# Minibinder design review: anti-sigma B factor antagonist

The target is the anti-sigma B factor antagonist from Nonomuraea.

Target sequence: MEDAGQSSTLQVSISDHGYYTTVSARGALDRVSAPVFTAHVDAAWEWSEGPRLVLDLSGVTFCDFDGVAALASIARRLRDHDRGRVILTGVDGQLQRMLRRTGLITRFERRDSVEQAGEDLLDRSRSRGQMAMPGRSGTPPPSGLDRS

Starting minibinder sequence: MSEHERIGEKYKKLIRAAKTPDEKHRLLDLYLEAVGPVVDKMWDKGEMDDIADNINIFLEIVSLVYSN

Predicted starting complex, target first:
Amino acid sequence: MEDAGQSSTLQVSISDHGYYTTVSARGALDRVSAPVFTAHVDAAWEWSEGPRLVLDLSGVTFCDFDGVAALASIARRLRDHDRGRVILTGVDGQLQRMLRRTGLITRFERRDSVEQAGEDLLDRSRSRGQMAMPGRSGTPPPSGLDRS
Amino acid sequence: MSEHERIGEKYKKLIRAAKTPDEKHRLLDLYLEAVGPVVDKMWDKGEMDDIADNINIFLEIVSLVYSN
Repeated sequence: MEDAGQSSTLQVSISDHGYYTTVSARGALDRVSAPVFTAHVDAAWEWSEGPRLVLDLSGVTFCDFDGVAALASIARRLRDHDRGRVILTGVDGQLQRMLRRTGLITRFERRDSVEQAGEDLLDRSRSRGQMAMPGRSGTPPPSGLDRS
Repeated sequence: MSEHERIGEKYKKLIRAAKTPDEKHRLLDLYLEAVGPVVDKMWDKGEMDDIADNINIFLEIVSLVYSN
């Protein structure tokens, strides 16, 4: 049985929410479509302090290891932006298993839905009116409290 | 040399020697099947540095598959 059909169609959309951006993918994330996906993520990456992105994968009906490789490339770029956040949604079943077995799942925050991911990002935004850099540059918290 | 590093080196050499894109993609699949149980053990042991190192090796393999 061959898996090399004509199932490489992927529709990708970008939705701008002001403080964060959602990139939604629907269809097959595979060898042919992965460049389309990563190009849309790159276009959404214009945030100067690092990205604030939700990658909605709930519409992904097929993902092979080439699709996982595309996510790996995104994780690599995220490492270069210490203040960036990329949250995956719709990660379950086979996709979750593939991400665990590559270790890649450790590179992304995950939420159950775009709504939850957006709320999490906006909670950080609402807190910024008070937020001095917590423990980063001036007054680190006592070492016994911050990792617990 | 750790097991995940040995697997990584093996598959980098095989992918560099592969003559068709289809063979490179098959070798990627075989690499991930081979390294998967090793990464599972890293999860069991909480070896986050090893998982991070394996991700870097995986990214290099991805680069070889997609180059040309």

All structures and binding effects described here are model predictions, and experiments could show something different.

## The first half of binder helix 3

The first mutant changes binder Ala52 to Lys, which is expected to make no real difference to binding. Alanine only grazes target Arg107, and lysine does the same despite its length. A hydrogen bond appears between binder Asn56 and that arginine, without a net benefit. The starting design remains the incumbent, the best design so far and the one from which the next mutant is made.

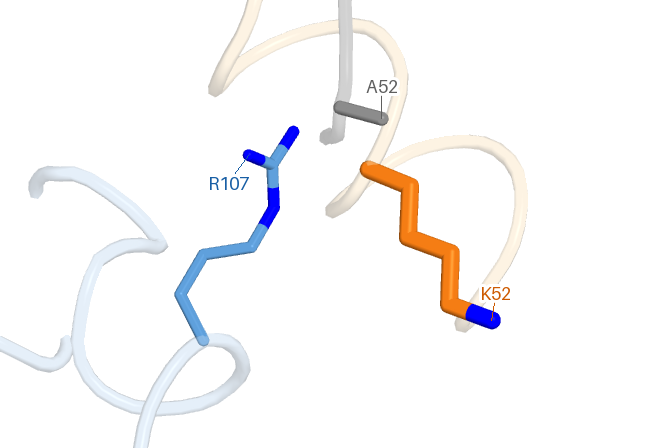
Binder Ala52 to Lys beside target Arg107, with the old side chain in gray, the new one in orange and the target residue in blue. Each close-up shows one of several predicted models, with close polar atoms joined by dashes; the text goes by what most predictions agree on, which may be fewer bonds.

Changing binder Phe58 to Tyr is expected to hurt. The phenylalanine ring rests against target Val68, Ala72 and Thr102, whereas the mutant cannot be placed on the target with confidence. Tyrosine adds only a hydroxyl, so a likely reason is that this largely nonpolar patch lacks either the room or a hydrogen-bonding partner for it. Phe58 stays.

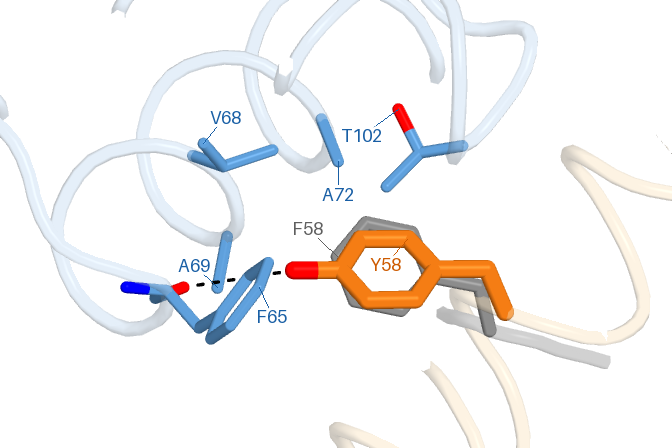
Binder Phe58 to Tyr, with target Phe65, Val68, Ala69, Ala72 and Thr102.

Binder Met48 to Leu leaves predicted binding about where it was. Methionine makes a glancing contact with target Thr106, and the shorter leucine has no consistent partner, so there seems to be little to lose here. Elsewhere, binder Asp29 comes near the like charge of target Asp66, and binder Tyr66 stops resting against that same aspartate. The replacement is not kept.

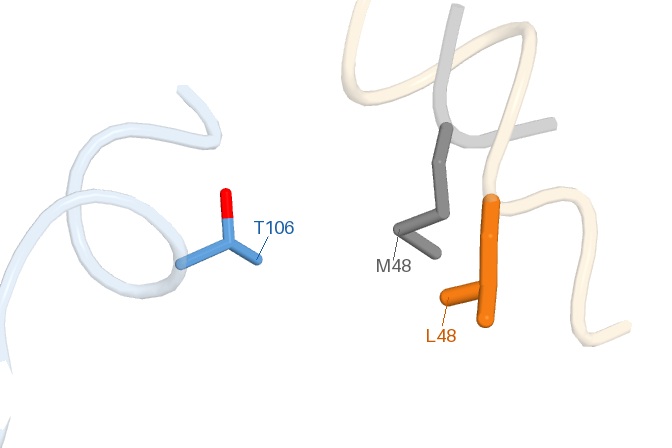
Binder Met48 to Leu, next to target Thr106.

## The surface from target Phe65 to Ala72

On binder helix 2, Leu32 to Lys is expected to hurt badly. Leucine lies against the ring of target Phe65, and with lysine there the binder has no reliable modelled position. The replacement probably swaps a good hydrophobic contact for a charge that must give up water with nothing to compensate it. The incumbent keeps Leu32.

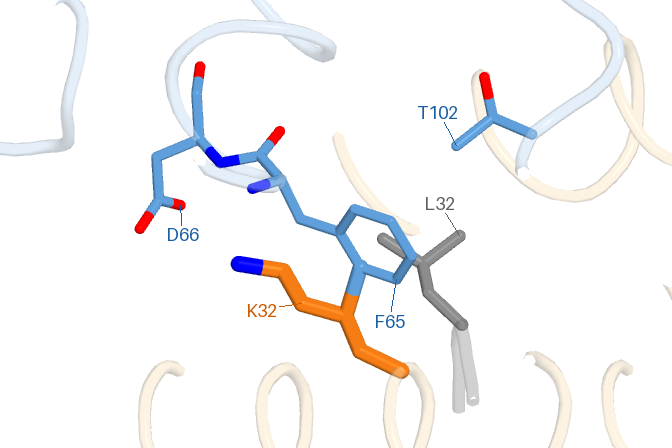
Binder Leu32 to Lys, with target Phe65, Asp66 and Thr102.

The next mutant, binder Phe58 to Asp, is expected to hurt a great deal. No trustworthy complex emerges, so the explanation has to come from the old contacts. Aspartate is short and charged, which would leave target Val68, Ala72 and Thr102 poorly covered and put a carboxylate in mostly nonpolar surroundings. It is not carried forward.

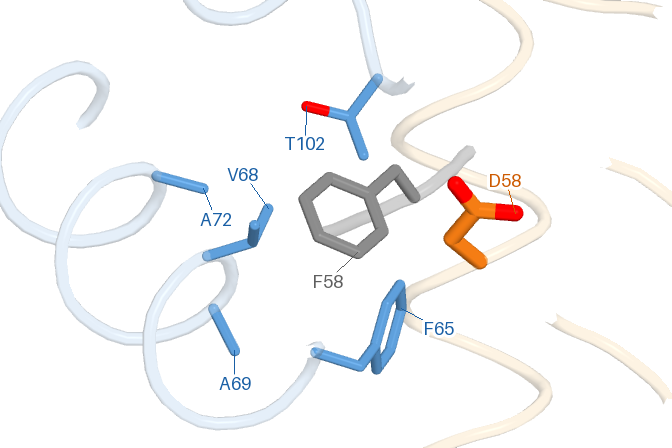
Binder Phe58 to Asp, shown among target Phe65, Val68, Ala69, Ala72 and Thr102.

With binder Phe58 to Leu, expected binding is essentially unchanged. Leucine only brushes target Ala72, Thr102 and Leu104, in place of the ring's fuller contacts. Around it, binder Glu33 meets target Phe65 and binder Asn56 forms a hydrogen bond to target Arg79. Meanwhile binder Leu28 and Tyr66 lose their packing against target Phe65 and Asp66 respectively, and binder Asp29 nears the negative charge of target Asp66. The site appears to accept a smaller hydrophobic side chain of suitable shape, perhaps because these shifts offset one another. With no gain, the incumbent stands.

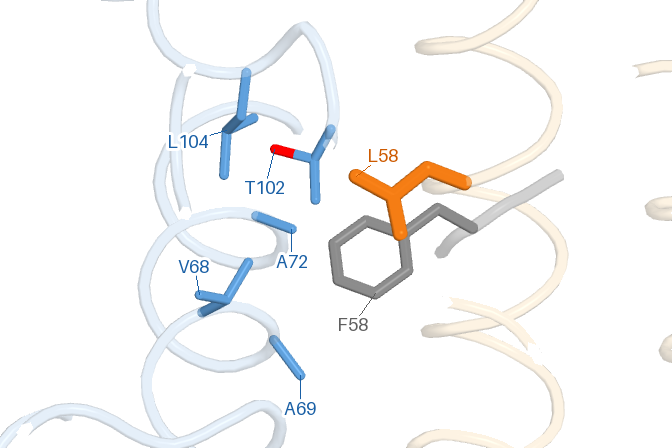
Binder Phe58 to Leu, with target Val68, Ala69, Ala72, Thr102 and Leu104.

One turn along helix 3, binder Val62 to Trp is expected to hurt severely. Valine sits against target Ala69, and the tryptophan mutant yields no dependable binding arrangement. Contact between such small side chains implies that the two helices run close together, so a bulky indole probably forces them apart. Val62 is retained.

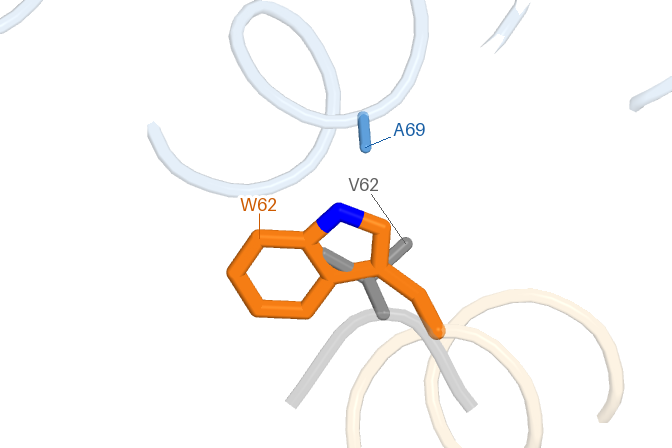
Binder Val62 to Trp, opposite target Ala69.

## The target's Arg31 loop and Val68 patch

Binder Pro21 to Glu, at the start of helix 2, is predicted to be neutral. Proline is just within reach of target Arg31. Glutamate could in principle pair with that arginine, but it makes no lasting contact with the target, a reminder that opposite charges in the same neighbourhood need not form a salt bridge. Binder His25 gains contact with target Phe65, and binder Asp40 with target Arg101, to no overall effect. The incumbent is unchanged.

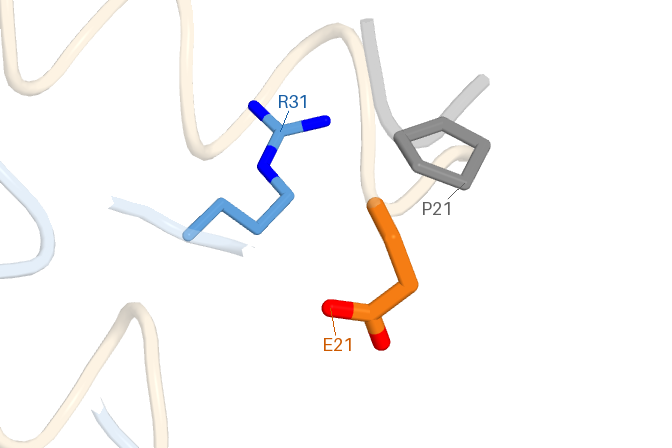
Binder Pro21 to Glu, near target Arg31.

Taking binder Phe58 to Ile is expected to hurt sharply. The incumbent's ring covers target Val68, Ala72 and Thr102, but the mutant's placement is too uncertain to give new contacts. Leucine has the same atoms as isoleucine and is tolerated, which points to shape as the cause. Isoleucine branches right beside the backbone, where it may crowd its neighbours and fail to direct its bulk into the patch. The replacement is dropped.

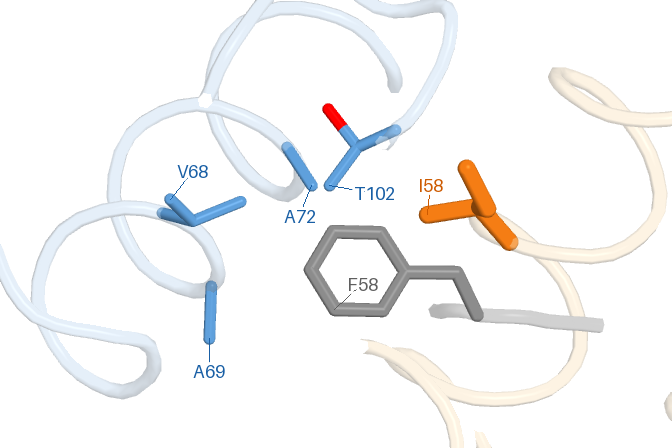
Binder Phe58 to Ile, with target Val68, Ala69, Ala72 and Thr102.

## The stretch from target Arg100 to Arg107

Binder Ile55 to Tyr is expected to help, and this mutant becomes the incumbent. Both side chains lie against target Gly103, Leu104 and Arg107, so the difference may be in how well they fit. Glycine leaves the target backbone open to a flat ring, and aromatic rings also sit well along arginine. In addition, binder Asn54 gains a hydrogen bond to the backbone of target Arg101. These changes appear to outweigh the packing lost between binder Leu59 and target Ala72, and between binder Tyr66 and target Asp66.

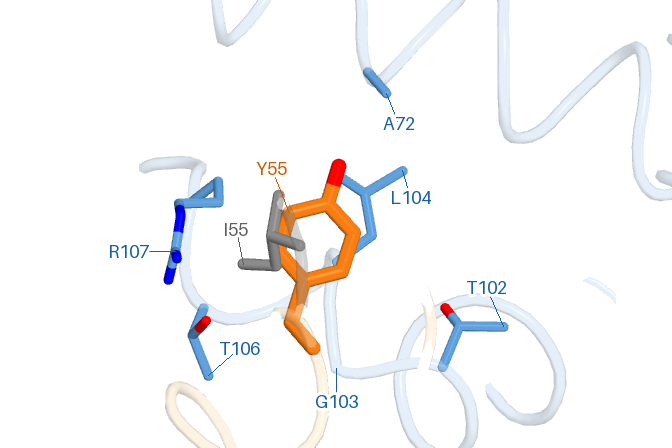
Binder Ile55 to Tyr, with target Ala72, Thr102, Gly103, Leu104, Thr106 and Arg107.

Made on the incumbent carrying Tyr55, binder Trp43 to Phe is expected to hurt. This helix 2 tryptophan leans on target Arg100 and Ile105. Phenylalanine keeps those partners and also reaches target Thr106, so the contacts do not explain the loss. The indole's broader face may matter, or its ability to donate a hydrogen bond: it bonds to the backbone of target Arg100 in the starting design, although that bond is not seen in this incumbent. Trp43 stays.

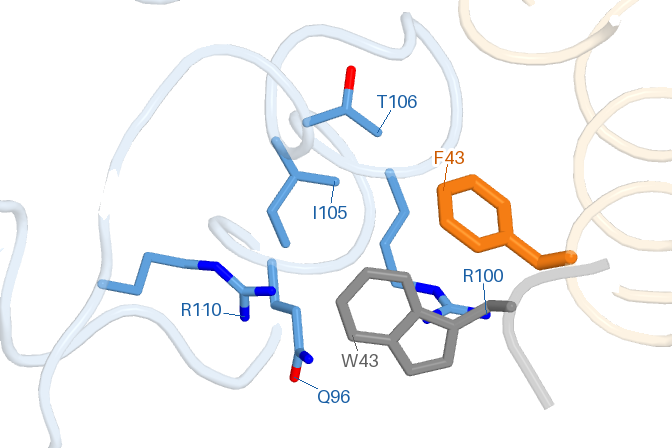
Binder Trp43 to Phe, surrounded by target Gln96, Arg100, Ile105, Thr106 and Arg110.

No appreciable change in binding is expected from binder Phe58 to Met. In the current incumbent the ring contacts target Phe65, Val68 and Thr102, and methionine preserves them all. Binder Leu32 also picks up target Met98, and binder Val62 picks up target Phe65. Being nonpolar, unbranched and flexible, methionine can probably follow the space that the ring occupies. It offers no advantage, so the incumbent keeps phenylalanine.

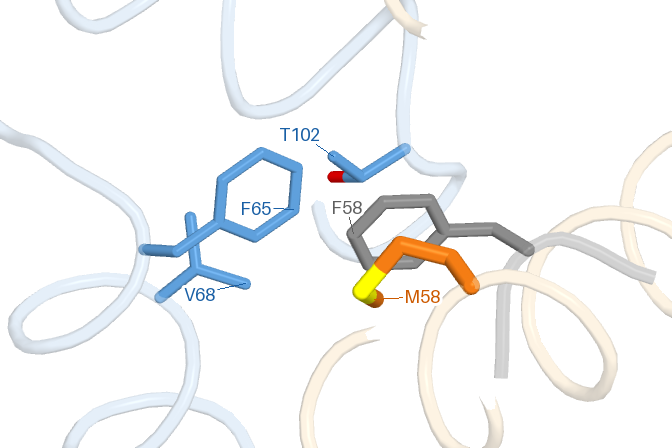
Binder Phe58 to Met, with target Phe65, Val68 and Thr102.

Near the start of helix 3, binder Ile51 to Leu is expected to hurt greatly. Isoleucine nestles against target Thr106 in the incumbent, and the mutant has no convincing docked structure. That contact hardly accounts for so large an effect. Since size and hydrophobicity are nearly unchanged, the position of the branch may be what counts, either against the target or within the binder's own fold. Ile51 is kept.

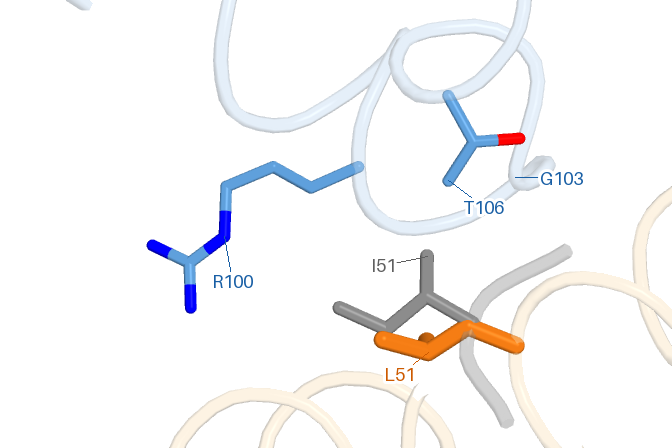
Binder Ile51 to Leu, with target Arg100, Gly103 and Thr106.

The replacement of binder Phe58 to Ser is expected to hurt heavily, and it is set aside. How this mutant would sit on the target is unresolved. A small polar side chain presumably cannot stand in for the ring against target Phe65, Val68 and Thr102. Together with the earlier mutants, this suggests that the position needs a sizeable nonpolar side chain with neither a polar tip nor a branch next to the backbone.

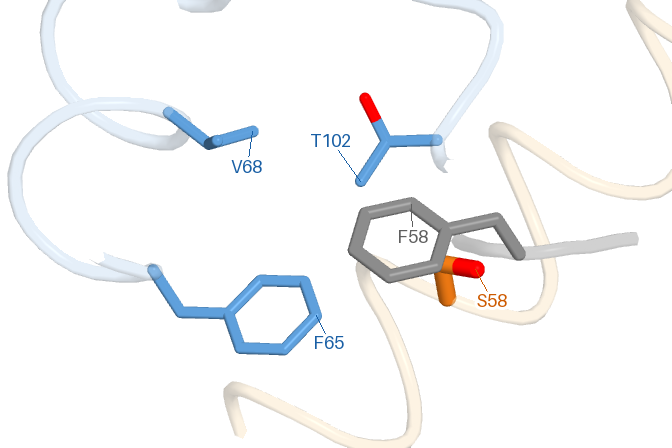
Binder Phe58 to Ser, facing target Phe65, Val68 and Thr102.

## Positions near target Arg76, Phe65 and Thr106

Toward the end of helix 3, binder Ser63 to Asp is expected to help a great deal. Serine has no regular contact with the target, while aspartate forms a salt bridge with target Arg76. The likely benefit is that an idle position now supplies a complementary charge without giving up any packing. Unlike the glutamate tried at binder position 21, this carboxylate does engage its arginine. The mutant, carrying Tyr55 and Asp63, becomes the incumbent.

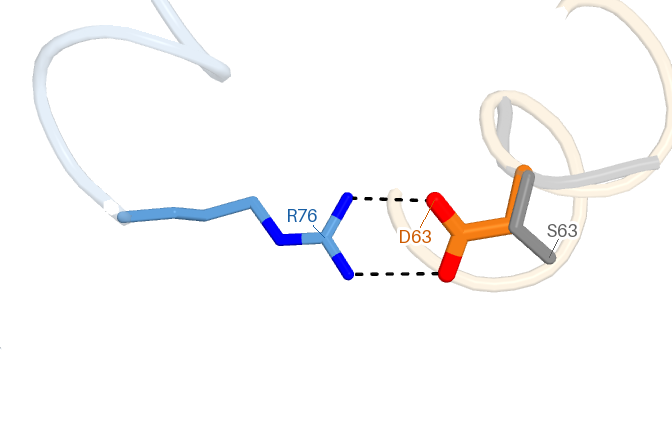
Binder Ser63 to Asp beside target Arg76, with the old binder laid onto the new pose.

Back on helix 2, binder Leu28 to Gly is expected to help. Leucine presses against target Phe65, which glycine scarcely reaches. With the side chain gone, binder Asp29 gains a hydrogen bond to the backbone of target Phe65, and binder Phe58 gains contact with that same residue. Removing bulk may let the binder settle more closely here. That would have to outweigh both glycine's usual cost in a helix and a new approach of binder Asp29 to the like charge of target Asp64. Gly28 joins Tyr55 and Asp63 in the incumbent.

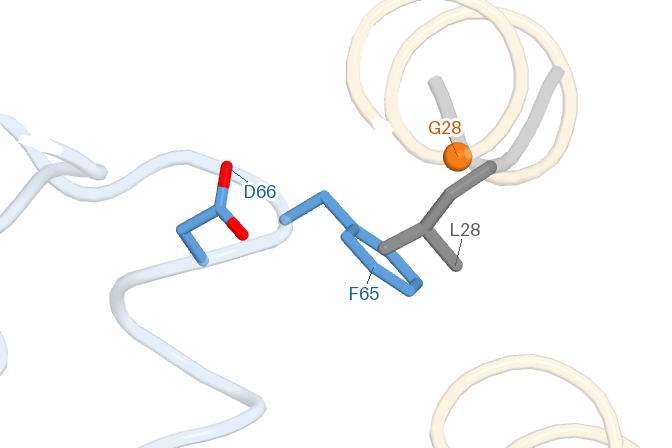
Binder Leu28 to Gly, with target Phe65 and Asp66.

Repeated on this incumbent, binder Met48 to Leu is expected neither to help nor to hurt. As before, a faint contact with target Thr106 disappears and leucine finds nothing consistent in its place. The same result in two backgrounds suggests that the methionine adds little to the interface. The replacement is not adopted.

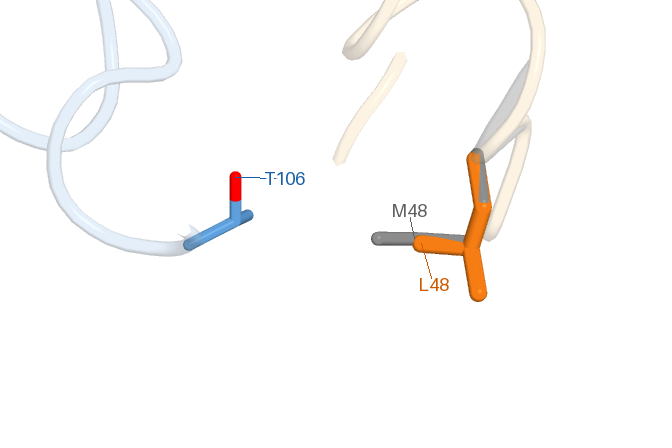
Binder Met48 to Leu, shown with target Thr106.

## The interface as a whole

The best design of the series combines binder Leu28 to Gly, Ile55 to Tyr and Ser63 to Asp. It is predicted to bind far better than the starting design, and its interface is modelled with confidence.

Final sequence: MSEHERIGEKYKKLIRAAKTPDEKHRLGDLYLEAVGPVVDKMWDKGEMDDIADNYNIFLEIVDLVYSN

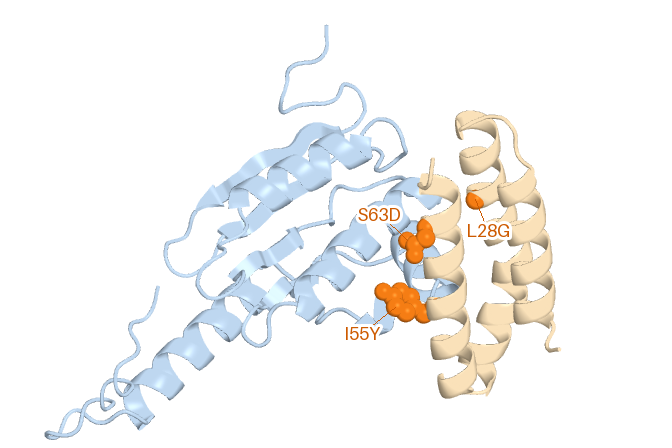
The whole final complex, with the target in pale blue, the binder in pale orange and the side chains that differ from the start as orange spheres.

The predictions favor a closely fitted nonpolar centre over target Phe65, Val68, Ala69 and Thr102, supplied by binder Leu32, Phe58 and Val62. Binder Ile61 and Val65 also meet target Phe65 in the final model. At binder position 58, Phe, Leu and Met do about equally well, Tyr does worse, and Ile, Asp and Ser do far worse. Lysine at 32 and tryptophan at 62 are also strongly disfavored. At nearby position 28, glycine is preferred to leucine, possibly because it leaves room around target Phe65.

Along the target's Arg100 to Arg107 stretch, the predictions favor large aromatic side chains at binder positions 43 and 55, with Trp over Phe at the first and Tyr over Ile at the second. They also strongly prefer Ile to Leu at 51, the reverse of position 58, so these isomers should not be treated as interchangeable.

Around the centre, the modelled interface pairs binder acids with target arginines: Asp22 with Arg31, Asp40 with Arg101 and Asp63 with Arg76. Only the last pair is isolated by a mutant, and the hydrogen bonds from binder His25 and Tyr66 to target Asp66 are untested. The replacements tried at binder positions 21, 48 and 52 make little difference. Overall, the predictions favor placing acids where they can reach the target's arginines, while keeping charge, polar groups and excess bulk out of the nonpolar centre.